Editing a minibinder against a Bacteroidota sulfotransferase domain-containing protein

The target was a sulfotransferase domain-containing protein from Bacteroidota.

Target sequence: MVPDFILGGAMKSGTTFLNNLLLNHPDVIIIDRNMDHAYFDDDRIFKRGKDWYLSLFEKALKDKKEGTVIGQTSADVNFNPGSVKKILEHNPDMKLIFVLRHPIERTYSLYWHQYGMGREYRNFEKALKKEPEKINKSYHNFKHYSFLERSRYAKQFKDIVGVVPDKNLLILDFDSLTKDTKASINVVLEFLGVSKINDVEELNFSKLPRNPAKIPTKHSMVLLSAFLQKLGMDRAGRRILNMFREEVRPPKMNPDTRILLEAELKDDIQFFEKVKSDFEARIGKK

Starting binder sequence: SSDEELEDALDDADDSGGSLSAETIAILLSYFSYIINDFDISPSAVASILKDLNFDDVISKFSSSS

Computed backbone of the complex, before any changes:
């Protein structure tokens, strides 16, 4: 039953980096991310039915050789309740892979992404304060503005770990994936049942696409873009921002804000550190 | 400042469920003029912005809210 595996998240945690590494393995096929639909995450898409979903894999099935695995990336799986249940009803043997980043870093990364898209115009602290109210107003808001809620790993993975068989679940940390890429990817390849590599350049590591952080340098243009988007003029809003983007690193988080987030996300940080420790042991680090 | 007025208008629109008042749209038009005049935006950039604007979408939003 296709797919054989899903890269299920987390958003802003290195899932794209892992996807891009795996795409270059001769025995791994992943369907085009630009055509990834939230079949298991969005009831409107799920209602299209199984035949529509299977049709997304037609090319991959034609290209499949003996020993090839076929996957999909869907970075909302850990965040959306009920997605894993639907996945297991579709394929009880589905392998699920999650890459996690430190919850505070992931939260900040999503904020700057949405600010850079002109969706978020508030400063970080105000955006977090508004999040609970805003995410309850629509699915769009829930999807794009769940800065803290997407980082609540302890809650999200409590159910996933209890339902998915251990042999079909792999959770790793982004720090290991980037700092010890060969060892990390070889654990993933072994989990998928395909040949390990001897050198990361077998996966074109040095040639992988990079998306450097580009954020707007003029707050006025973010405000204008947000306003245009509320008028339904999304293309115009994005165009204005693109004229004023620079390769500028996000500023350091306010230390007082970080202290508050450490308390708010305490259980989620503990979950992340356990994942990191377990994965470091698995790749031969202590 | 003009940034503060627009941010307040955006907050009000968020709080009211996304509806845009005539006053809010007037603030947008004033802010657009401010942007053109006070930032050295090239004529080609202005033309690109104007080409992408779809006033039919804006008018439709007004008509449905009235």
């Amino acid at each position: 039953m296709v797919p054989d595996f899903i890269l299920g998240g987390a958003m802003k945690s290195g899932t794209t980096f892992l996807n891009n590494l795996l795409l270059n393995h001769p025995d791994v096929i992943i369907i085009d991310r630009n055509m990834d639909h939230a079949y298991f995450d969005d009831d409107r898409i799920f209602k299209r039915g199984k035949d529509w979903y299977l049709s997304l894999f037609e090319k991959a099935l034609k290209d499949k050789k003996e020993g090839t695995v076929i996957g999909q990336t869907s970075a909302d799986v850990n965040f959306n309740p009920g997605s894993v249940k639907k996945i297991l009803e579709h394929n009880p043997d589905m392998k699920l892979i999650f890459v996690l980043r430190h919850p505070i870093e992931r939260t900040y990364s999503l904020y700057w992404h949405q600010y850079g898209m002109g969706r978020e115009y508030r400063n970080f602290e105000k955006a977090l304060k508004k999040e609970p109210e805003k995410i309850n107003k629509s699915y769009h808001n829930f999807k794009h503005y769940s800065f803290l809620e997407r980082s609540r790993y302890a809650k999200q993975f409590k159910d996933i770990v209890g339902v998915v068989p251990d042999k079909n679940l792999l959770i790793l940390d982004f720090d290991s994936l980037t700092k010890d890429t060969k060892a990390s990817i070889n654990v993933v390849l072994e989990f998928l049942g395909v040949s390990k590599i001897n050198d990361v350049e077998e996966l074109n590591f040095s040639k992988l696409p990079r998306n450097p952080a580009k954020i707007p340098t003029k707050h006025s243009m973010v405000l204008l873009s947000a306003f245009l988007q509320k008028l339904g003029m999304d293309r115009a809003g994005r165009r204005i921002l693109n004229m004023f983007r620079e390769e500028v690193r996000p500023p350091k988080m306010n230390p007082d804000t970080r202290i508050l987030l450490e308390a708010e996300l305490k259980d989620d940080i503990q979950f992340f550190e356990k994942v990191k420790s377990d994965f470091e042991a698995r790749i031969g680090k202590k | 400042s003009s940034d503060e007025e627009l941010e307040d208008a955006l907050d009000d629109a968020d709080d009211s469920g996304g509806s845009l008042s005539a006053e809010t749209i007037a603030i947008l038009l004033s802010y657009f003029s401010y942007i053109i005049n006070d930032f050295d935006i090239s004529p080609s950039a202005v033309a690109s912005i104007l080409k992408d604007l779809n006033f039919d979408d804006v008018i439709s939003k007004f008509s449905s809210s009235s």

Every structure, and every verdict on whether an edit strengthened, weakened or maintained binding, was computed rather than measured.

1. L10Y, in the binder's first helix, ranked worse than the parent, meaning the best design so far, here the starting sequence. Tyrosine replaced leucine's aliphatic side chain with a larger ring bearing a hydroxyl. Neither design could be placed reliably on the target, so contacts could not explain the decline. L10 was kept.

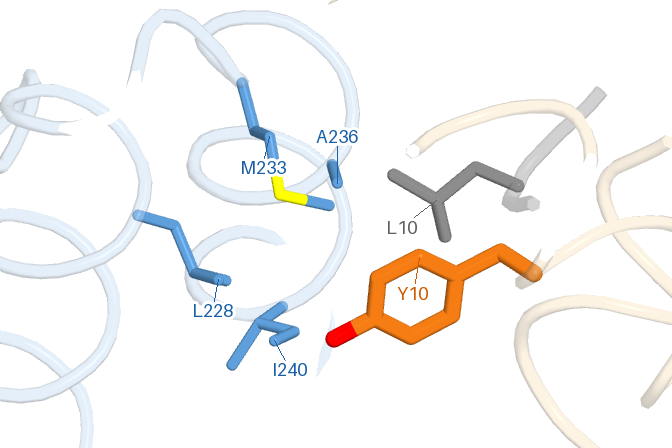
L10Y with target L228, M233, A236 and I240, with the parent laid onto the candidate's pose (old side chain gray, new one orange, target residues blue). Throughout, dashed lines are the polar contacts of just the one model drawn; a bond that most other predictions lack is treated as absent in the text.

2. L20V left the ranking about the same. The edit shortened a hydrophobic side chain in the loop after the binder's first helix. The binding mode remained uncertain, and the edit was not carried forward.

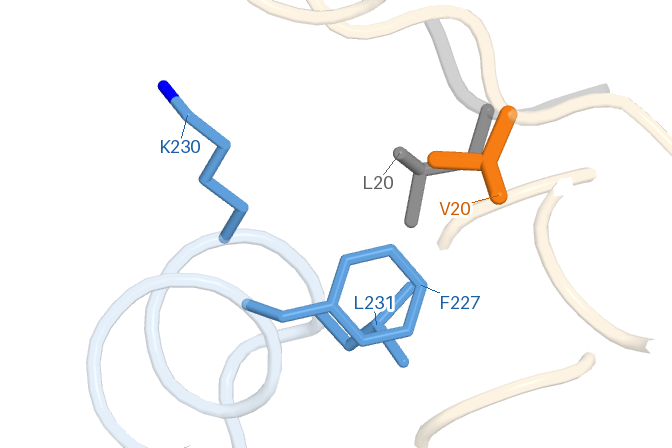
L20V with target F227, K230 and L231.

3. S48M, in the binder's third helix, also ranked about level with the parent. Methionine offered more nonpolar surface than serine, but no dependable arrangement of the two proteins emerged. The starting design remained the parent.

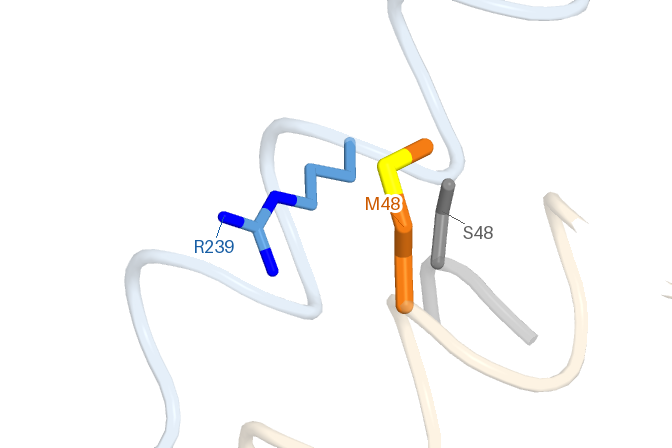
S48M with target R239.

4. With E7R/L20M, the candidate ranked worse. One edit reversed a charge in the binder's first helix, and the other put a more flexible hydrophobic residue in the following loop. With no trustworthy contacts to compare, the decline could not be traced to either, and both were dropped.

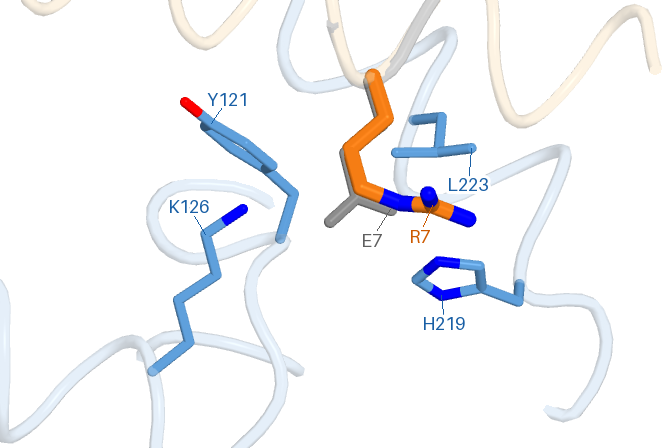
E7R with target Y121, K126, H219 and L223.

5. I35L/F39E ranked better, and the binder now took a well-defined position on the target. L35, in its second helix, rested against target M221, while E39, in the next loop, touched target S220 and formed a hydrogen bond with it. Leucine suits a methionine neighbor, and a carboxylate can accept a hydrogen bond from serine far more readily than a phenyl ring can. Either pairing may have helped settle the binder. This candidate became the parent.

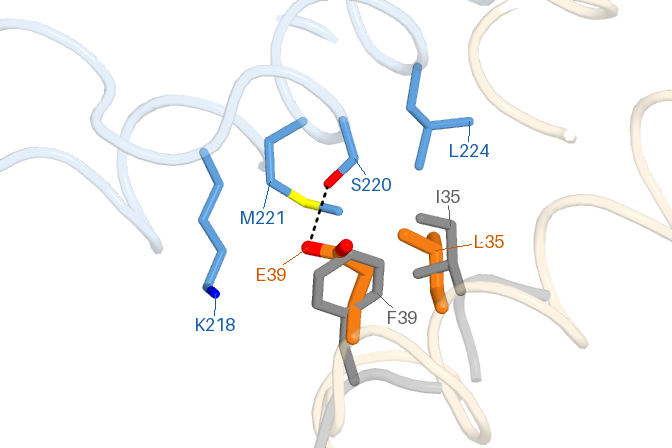
I35L/F39E with target K218, S220, M221 and L224, with the parent laid onto the candidate's pose.

6. L6I/D14Q, both in the binder's first helix, ranked worse, and the placement became uncertain again. In the parent, L6 lay against target L223 and F227, while D14 formed salt bridges with target R122, K134 and K230 and a backbone hydrogen bond to K137. Glutamine removed the charge that matched this basic cluster. Isoleucine, which branches closer to the backbone than leucine, may also have fitted the hydrophobic patch less well. Neither edit was kept.

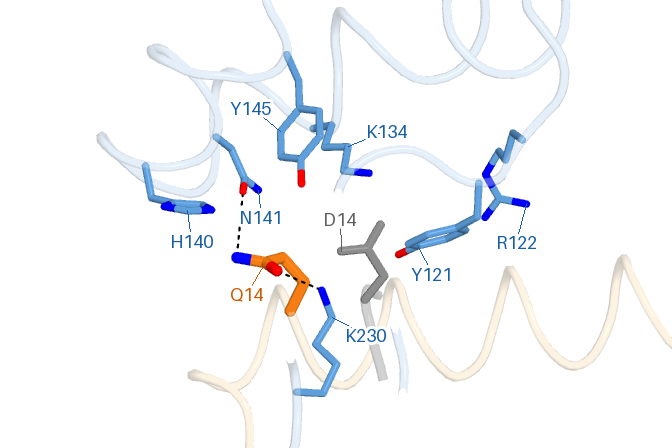
D14Q with target Y121, R122, K134, H140, N141, Y145 and K230.

7. The candidate carrying D11Q/E39R ranked worse and could not be positioned with confidence. Binder D11, in the first helix, had made hydrogen bonds to target Y121 and salt bridges with R122 and K126, and binder E39 had bonded to target S220. Neutralizing one acid and turning the other into a base probably made the binder a poorer match for a positively charged surface, though the two effects could not be separated. The parent stood.

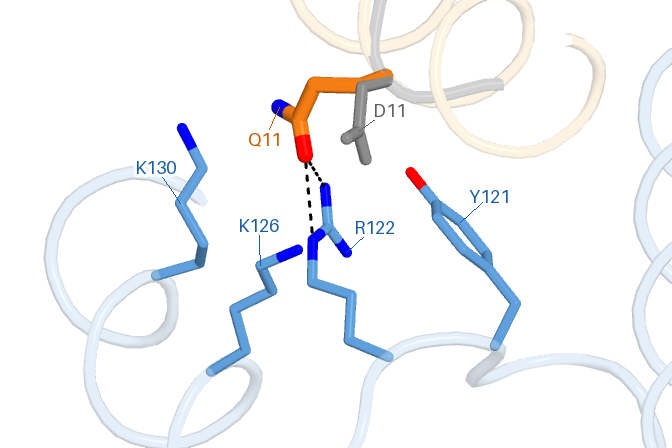
D11Q with target Y121, R122, K126 and K130.

8. L10T, on its own, ranked better. The leucine had contacted target Y121, L223, A226, F227 and K230, with a backbone hydrogen bond to Y121, whereas threonine touched only Y121, A226 and F227. Its neighbors in the first helix gained packing: binder E7 with target L223, binder A9 with target F227, and binder D14 with target K230. Meanwhile, D14 lost its backbone bond to target K137, and binder L20 left target F227 and L231. The smaller residue may have let the helix seat more favorably, which would fit the earlier result with bulky tyrosine. T10 was carried forward.

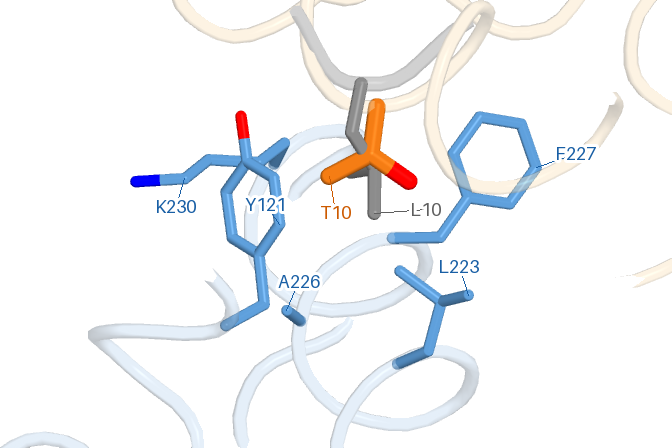
L10T with target Y121, L223, A226, F227 and K230.

9. I41L/D57Y ranked far worse, leaving no reliable binding mode. I41, in the loop before the binder's third helix, had nestled among target K218, M221 and F244, while D57, in its fourth helix, had no consistent partner on the target. Leucine's different branching may have spoiled that fit, but trading an acid for tyrosine also altered the binder's charge and might have affected its fold. Both edits were discarded.

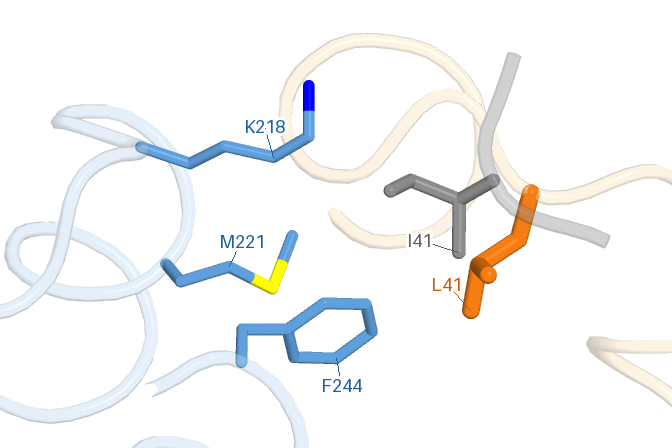
I41L with target K218, M221 and F244, with the candidate laid onto the parent's pose.

10. A13V/L28F likewise ranked far worse. In the binder's first helix, V13 touched target K230 as alanine had. In its second, L28 had contacted target F227 and L228, but phenylalanine kept only F227. Binder A9 lost target F227, binder T10 lost target A226, and binder D14 lost its salt bridge to target R122. New contacts with target K230, L231 and M243 did not compensate. The added bulk seemed to have shifted the binder, and the parent was retained.

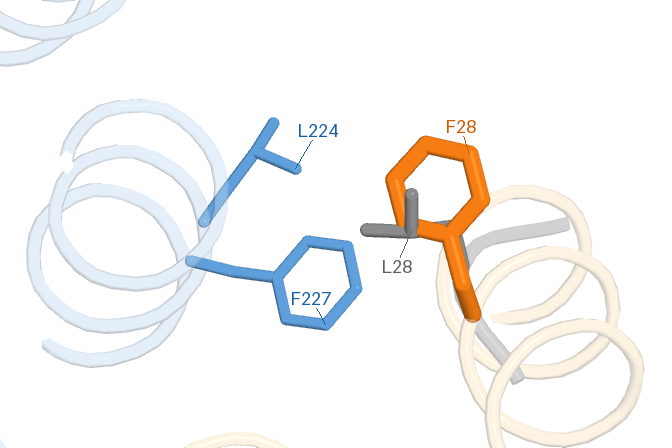
L28F with target L224 and F227, with the parent laid onto the candidate's pose.

11. D14E/D52L earned a better ranking. Binder E14 preserved the salt bridges to target R122, K134 and K230, adding a hydrogen bond to Y121 and packing against K134. Unlike the earlier glutamine, it offered extra reach without giving up the charge. In the binder's third helix, L52 gave up a salt bridge to target R239 but still touched that residue, along with the nonpolar A236 and I240. Binder I49 and L53 gained target F244 and I240, respectively, while binder I41 lost target M221. The longer acid, the broader hydrophobic contact or both may have helped. This became the parent.

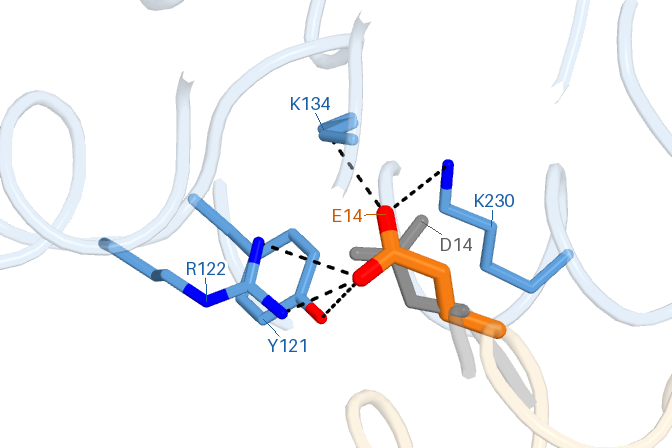
D14E with target Y121, R122, K134 and K230.

12. D3L/D11E, both in the binder's first helix, ranked better. D3 had touched target L223, whereas leucine lay against target S220. Binder E11 kept the salt bridge to target R122 and reached K130, but lost the hydrogen bond to Y121. Elsewhere, binder E39 regained its hydrogen bond to target S220 and binder I41 returned to target M221, while binder E14 lost its salt bridge to target K230 and binder I27 left target F227. A longer acid again seemed to suit the basic surface, although L3 may have contributed. Both edits were kept.

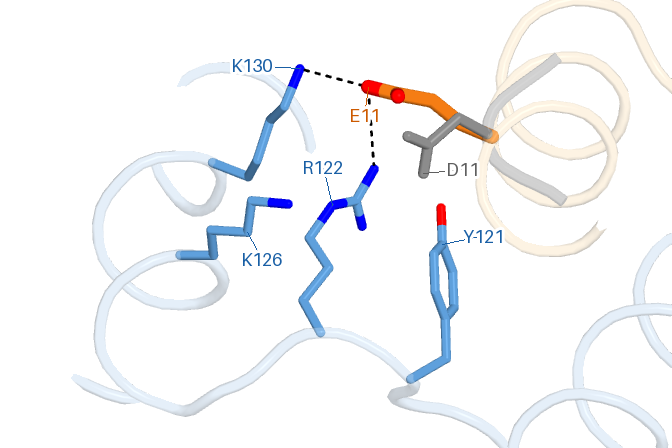
D11E with target Y121, R122, K126 and K130.

13. A13V/A47R made little difference to the ranking. Binder A13 had only grazed target K230 and L231, and valine made fuller contact with both, while binder E14 recovered its salt bridge to K230. Position 47, in the binder's third helix, had no lasting target contact as either alanine or arginine. The extra contacts brought no net predicted gain, so the parent was unchanged.

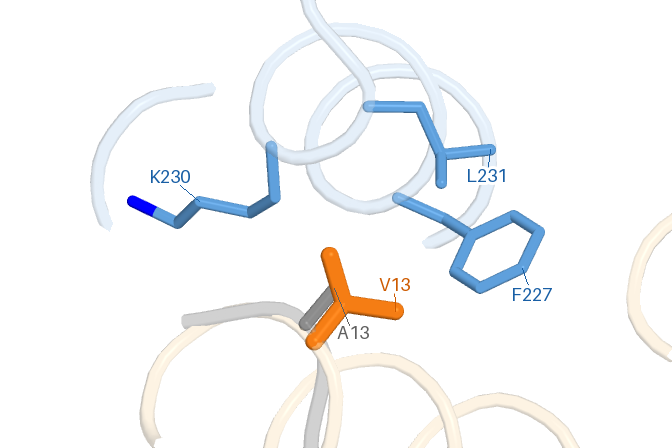
A13V with target F227, K230 and L231.

14. A13V/L28F, repeated on the current parent, ranked far worse. This time binder F28 kept both target F227 and L228, but V13 now met F227, from which binder L6 and A9 withdrew. L6 also lost target L223. Binder E11 and E14 gained packing against target Y121, and E14 a salt bridge to target K230, without offsetting the decline. Because A13V had been tolerated alongside A47R, phenylalanine was the likelier cause, perhaps through crowding around F227, though L28F was never tested alone. Neither edit was kept.

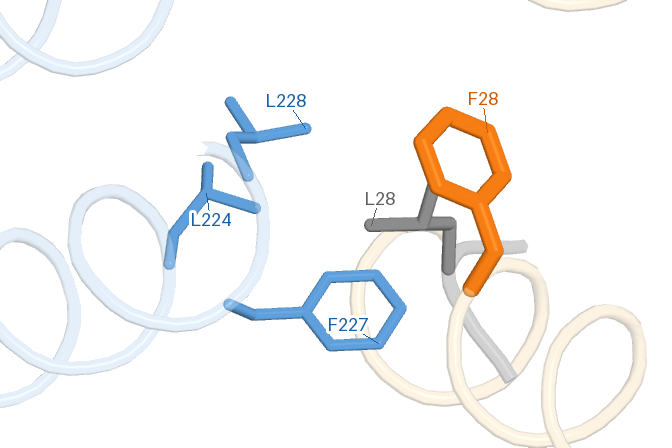
L28F with target L224, F227 and L228.

The best design overall was candidate 12, carrying D3L/L10T/D11E/D14E/I35L/F39E/D52L. It ranked far better than the start and had a confidently predicted interface.

Final binder sequence: SSLEELEDATEDAEDSGGSLSAETIAILLSYFSYLINDEDISPSAVASILKLLNFDDVISKFSSSS

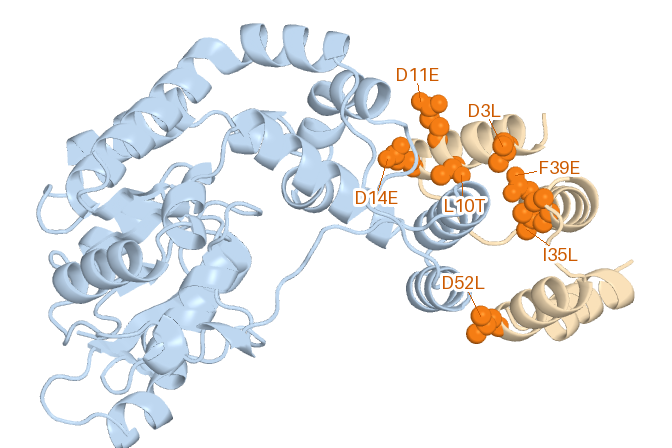
The whole final complex, with the target pale blue, the binder pale orange and the side chains that differ from the start as orange spheres.

Against this target, the predictions favored acidic side chains facing the basic cluster. Binder E7 paired with target K126, E11 with R122 and K130, E14 with R122 and K134, and D15 with K137, despite the like charge of nearby target E133. Glutamate at binder positions 11 and 14 appeared in better candidates and glutamine in worse ones, always alongside another edit.

They also favored moderately sized side chains over the target's hydrophobic surface. Binder L6, A9, T10, T24 and L28 surrounded target F227, and threonine at position 10 was the only improvement isolated by a single edit. Binder Y31, F32 and I49 covered target L224, binder L35 and I41 met target M221, and binder L52 and L53 extended the contact to target R239, L228 and M233. Binder E39 supplied a hydrogen-bond acceptor for target S220, which binder L3 also touched.

The predictions argued against large aromatic rings at binder position 10 and probably 28, and against removing the acids at positions 11, 14 and 39. With less certainty, since those edits came in pairs, they also disfavored swapping leucine and isoleucine at binder positions 6 and 41, where shape may have mattered as much as hydrophobicity.